Scientist: The target is the bacterial NADH-quinone oxidoreductase subunit NuoE: MDKDGFAPDVDSFSFSAENRAEVERILGKYPADRKRSAVLPLLHLAQRQHGGWLPRAVLDHVAELLETPKIRVYEVASFYDMFNTEPTGRVQVRVCTTTPCWLRGSDEIVRACKDALGIEIGENTEDGRFFLREFECLGACCNAPMMWIDDHFYEDLDYGKAKEIVEAIMRGETPEPGPQSGRKGSEPLGQRTTLLEDEA

The starting nanobody is: QVKLQESGGGLVQPGESLTLSCAVSVRDFSGYDMGWYRQAPGKQREMVASINIFGRTYYLDSVKGRFTVSRDNTKNTVKLQMNSLKPEDTAIYYCNALWSDGFRYENYWGQGTQVTVSS

How does it sit?

Colleague: Its CDR3 loop lies along target Arg90, Val91 and Asp150, CDR1 also meets Arg90, and CDR2 rests on the target's N-terminal loop. Numbering is sequential along each chain, without an antibody scheme. All structures and outcomes here are computed predictions, with no binding measured.

Scientist: What do the nanobody mutations S30R and G102S do?

Colleague: This candidate underperforms in silico against its parent, the best design so far. Ser30 in CDR1 has no stable contact, while Gly102 in CDR3 hydrogen-bonds through its backbone to target Arg94. Serine may restrict that backbone, but the candidate has no reliable placement to show it.

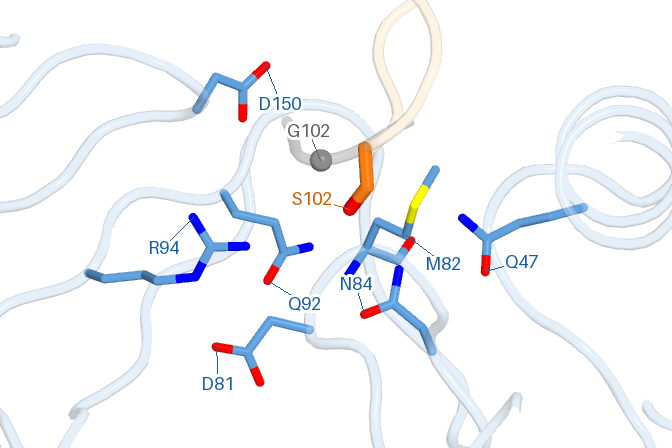
G102S near target Met82 and Arg94, with the old residue gray, the new orange and the target blue. Each close-up shows one of several predicted models, with close polar atoms joined by dashes; the text follows the consensus of the predictions, so the two can differ.

Scientist: And L98I with G102R?

Colleague: The pair underperforms. The parent's Leu98 rests against target Val91 and Arg129. Isoleucine branches closer to the backbone, and arginine adds bulk where glycine has none. Either might spoil the CDR3 fit, though the new contacts are uncertain.

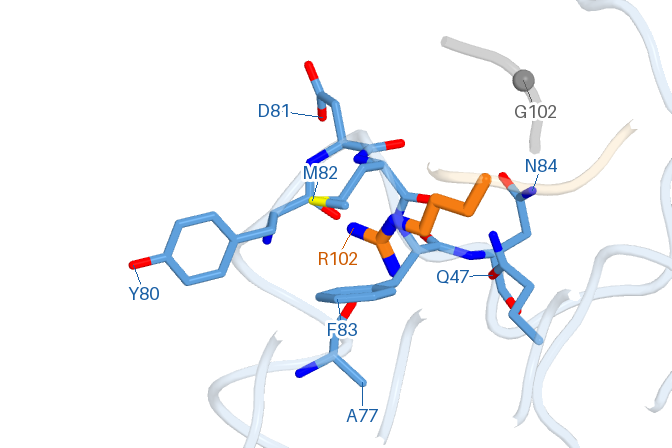
G102R near target Gln47, Asp81 and Met82.

Scientist: What about D33N and D101E?

Colleague: They underperform the parent. Asp33 in CDR1 forms a salt bridge with target Arg90, which neutral asparagine cannot make. Asp101 in CDR3 hydrogen-bonds to target His44, and the longer glutamate may overshoot. No dependable pose emerges to check either idea.

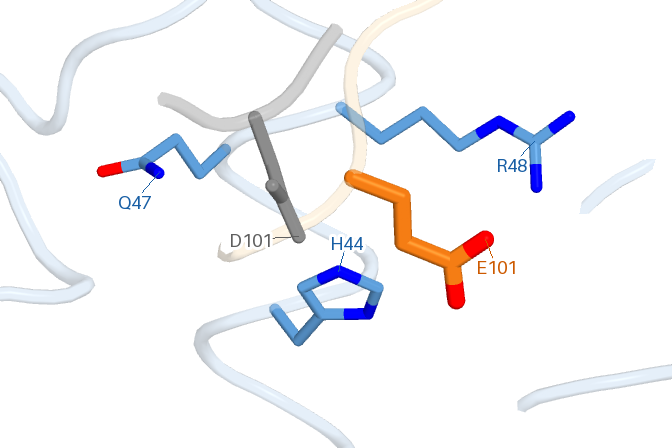
D101E near target His44, Gln47 and Arg48.

Scientist: Suppose D101G comes with G102Y?

Colleague: That candidate underperforms, and its position is unresolved. It removes the side chain that bonds to target His44 and puts a large ring in place of a flexible glycine, possibly reshaping CDR3.

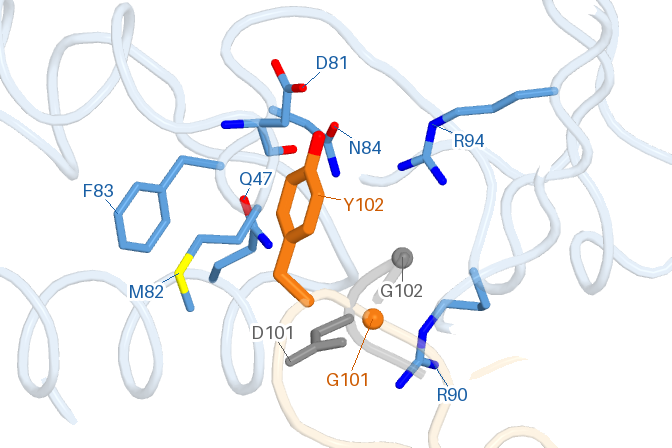
G102Y and D101G near target Gln47, Met82 and Arg94.

Scientist: How do S100D and N107S fare?

Colleague: They underperform in silico. In the parent's CDR3, Ser100 hydrogen-bonds to target Asp150 and the Arg90 backbone, while Asn107 only grazes the target. An aspartate beside Asp150 could be repelled, an inference since the candidate cannot be placed reliably.

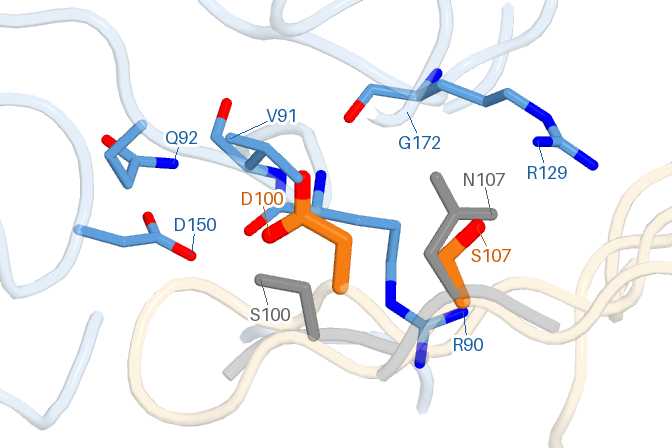
S100D and N107S near target Arg90, Asp150 and Gly172.

Scientist: And D33S with Y105K?

Colleague: This combination underperforms, with no clear pose. Serine gives up the charge that pairs with target Arg90. Lysine might complement target Asp150, but it replaces a CDR3 ring lying against that residue and hydrophobic Val91. The two effects cannot be separated.

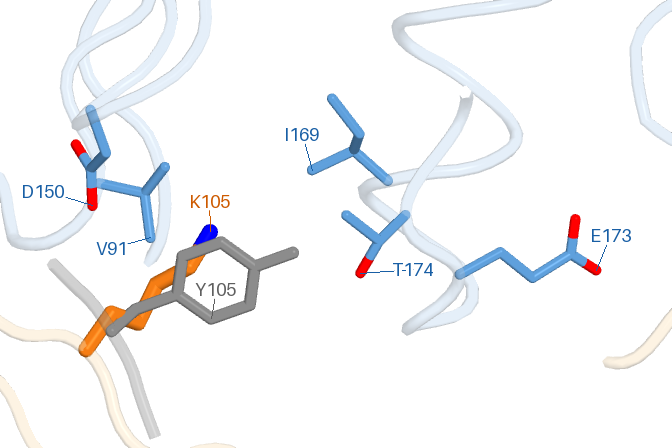
Y105K near target Val91 and Asp150.

Scientist: What happens with G31K and F54Y?

Colleague: The candidate outperforms by a wide margin and becomes the parent. In CDR2, Tyr54 keeps phenylalanine's packing against target Phe6, Ala7 and Pro8 and adds Gly5. In CDR1, Lys31 only brushes target Arg90, where glycine made a backbone hydrogen bond.

Elsewhere, binder Asp101 gains a salt bridge to target Arg48 and binder Tyr105 a hydrogen bond to Thr174, while some contacts with target Asp4, Gln47 and Val91 go. The gain may reflect the whole interface settling differently, and neither mutation can be credited alone.

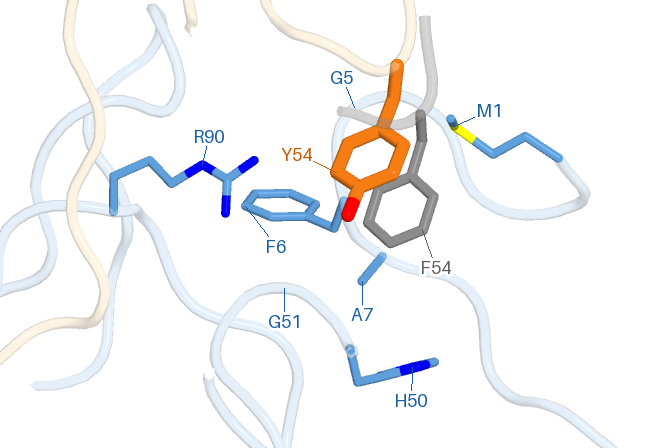
F54Y near target Gly5, Phe6 and Ala7.

Scientist: From that parent, what about D33L and Y58F?

Colleague: They underperform heavily, leaving no trustworthy pose. Leucine cannot keep the salt bridge to target Arg90. Phenylalanine strips the hydroxyl from a CDR2 ring lying against target Glu126 and Asp127. Both put less polar groups against charged surface, a plausible cost.

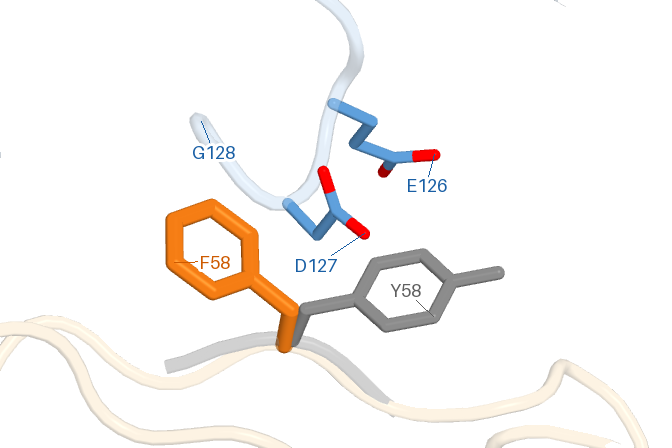
Y58F near target Glu126 and Asp127.

Scientist: And S100D together with G102Y?

Colleague: This candidate underperforms by a lot. The parent's Ser100 bonds to target Asp150, and its Gly102 backbone bonds to target Arg90 and Arg94. Added charge and bulk may disrupt that close network, although the new arrangement is uncertain.

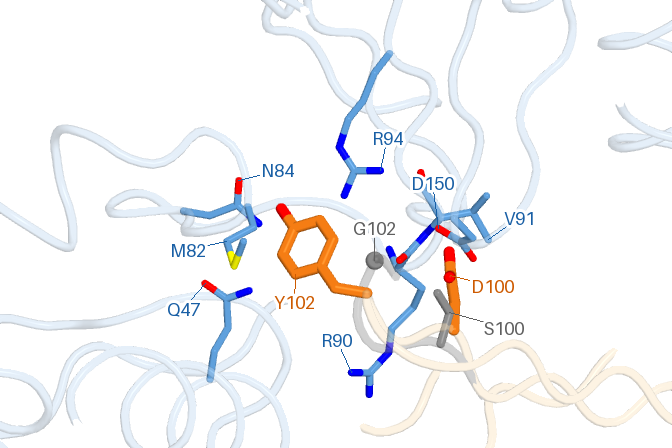
G102Y and S100D near target Arg90, Arg94 and Asp150.

Scientist: What do D33Y and Y105F give?

Colleague: A candidate that strongly underperforms and has no settled position. Tyrosine lacks the charge for target Arg90, and phenylalanine lacks the hydroxyl for a side-chain bond to target Thr174. Every replacement of binder Asp33 so far fares poorly, but always alongside another mutation.

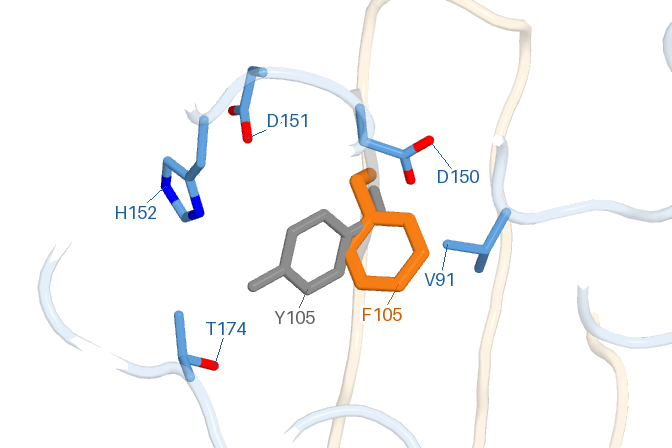
Y105F near target Asp150, His152 and Thr174.

Scientist: How about N96S and S100N?

Colleague: They underperform sharply. The parent's Asn96, at the base of CDR3, hydrogen-bonds to target Arg129, and serine may fall short. Asparagine at 100 may crowd target Arg90 and Asp150. Both stay polar, so size could matter, but the pose is too doubtful to tell.

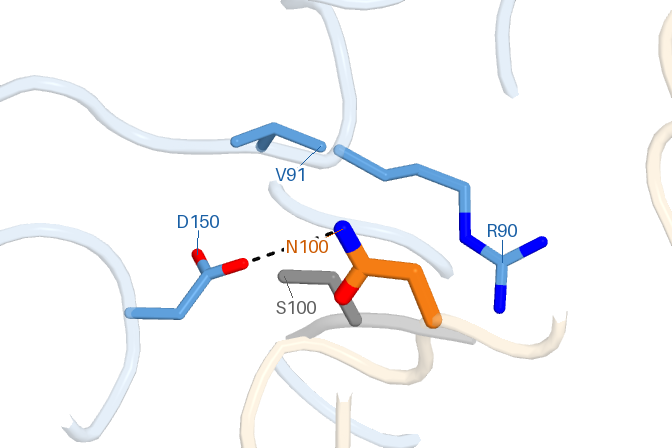
S100N near target Arg90, Val91 and Asp150.

Scientist: And N96S with Y105E?

Colleague: That pair falls far below the parent in silico. Besides shortening the partner of target Arg129, it swaps a ring packed against target Asp150 and His152 for a negative charge. Repulsion from Asp150 is plausible, though no firm contacts are available.

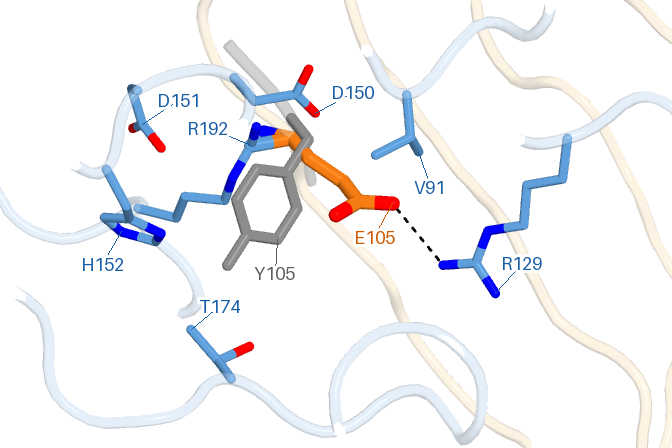
Y105E near target Asp150, Asp151 and His152.

Scientist: What about W99Y and Y105L?

Colleague: This candidate outperforms and is carried forward as the parent. CDR3 position 99 has no lasting target contact before or after. Leu105 stays against target Asp150 but loses tyrosine's contacts with His152 and Thr174, while binder Ser100 gains packing against target Val91. Smaller side chains may help the loop seat, but the contacts do not clearly explain the gain.

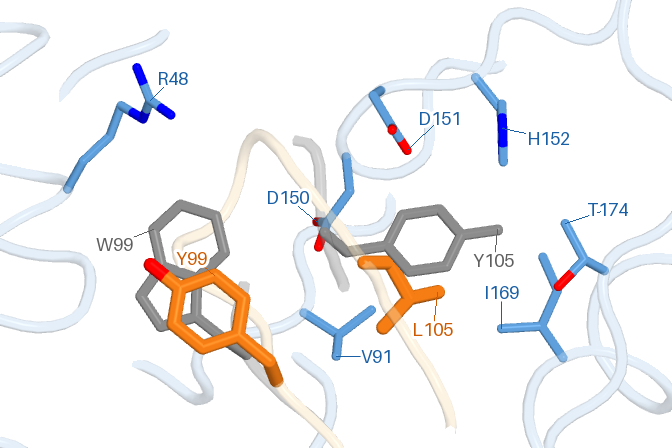
Y105L and W99Y near target Arg48, Val91 and Asp150.

Scientist: How do K31N and F103L compare?

Colleague: They underperform. In this parent, Lys31 forms a salt bridge with target Glu18; asparagine keeps only the backbone bond to Arg90. Phe103 in CDR3 nestles against target His44, Arg48, Arg94 and Trp148, whereas leucine retains just His44 and the backbone bond to Asp151. The lost charge, the lost ring or both could be responsible.

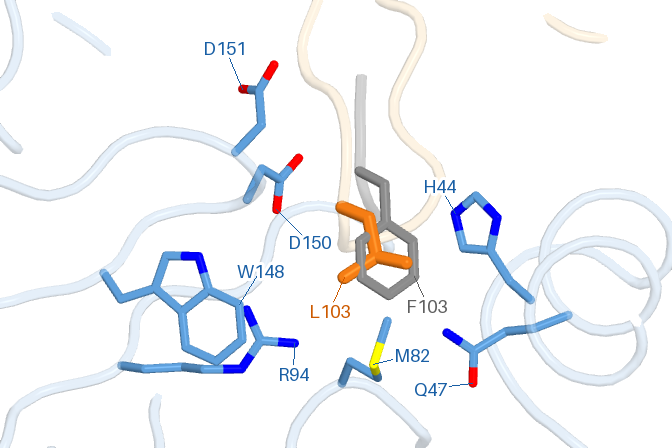
F103L near target His44, Arg94 and Trp148.

Scientist: And R56K with Y58N?

Colleague: The candidate underperforms in silico. In CDR2, Arg56 forms a salt bridge with target Asp2 and bonds to the backbones of Asp4 and Glu126. Lysine keeps the charge but merely rests against target Gly5 and Asp127, suggesting that arginine's broad, hydrogen-bonding tip matters. Asn58 also loses tyrosine's packing against target Glu126.

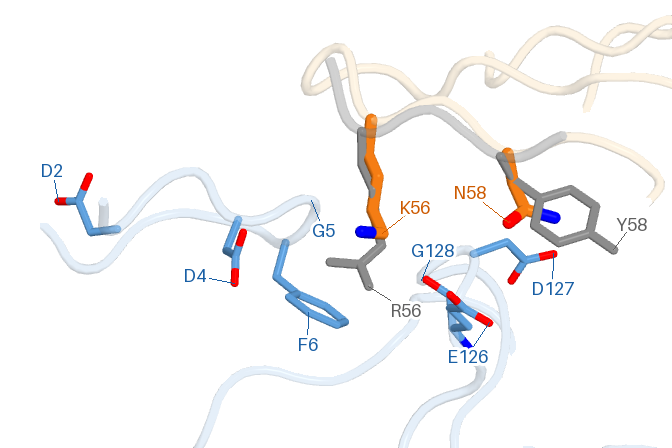
R56K and Y58N near target Asp2, Glu126 and Asp127.

Scientist: What do S50K and D101E do?

Colleague: They underperform by a large margin, without a reliable pose. Ser50 in CDR2 only skims target Asp127, and lysine may not fit there. Binder Asp101 pairs with target Arg48, and glutamate, though equally charged, may be too long.

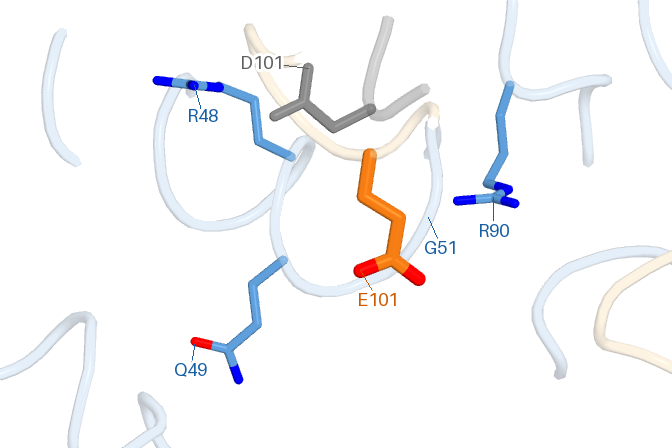
D101E near target Arg48 and Arg90.

Scientist: Which design is best overall?

Colleague: The one carrying G31K, F54Y, W99Y and Y105L. It far outperforms the start in silico, with a confidently predicted interface. Its sequence is: QVKLQESGGGLVQPGESLTLSCAVSVRDFSKYDMGWYRQAPGKQREMVASINIYGRTYYLDSVKGRFTVSRDNTKNTVKLQMNSLKPEDTAIYYCNALYSDGFRLENYWGQGTQVTVSS

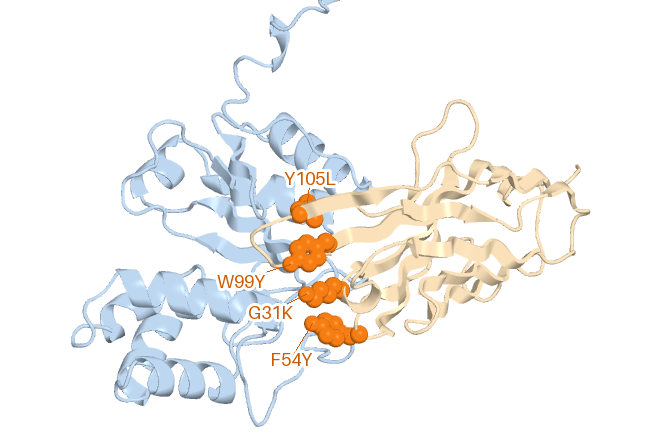
The final complex, with the target pale blue, the binder pale orange and the mutated side chains as orange spheres.

Scientist: So what does this target want from a binder?

Colleague: The predictions favor small CDR3 residues, Ser100 and Gly102, hydrogen-bonding among target Arg90, Arg94 and Asp150, beside an aromatic Phe103 that reaches target Trp148. They favor matched charges, with binder Lys31, Asp33, Arg56 and Asp101 facing target Glu18, Arg90, Asp2 and Arg48 respectively. Tyrosines at binder positions 54 and 58 suit the target's loops, and leucine serves at 105.

They disfavor enlarging binder residues 100 or 102, neutralizing 33, lengthening 101, charging 105, or trimming 56, 58 or 103. Because all the mutations come in pairs, each single-position preference remains an inference.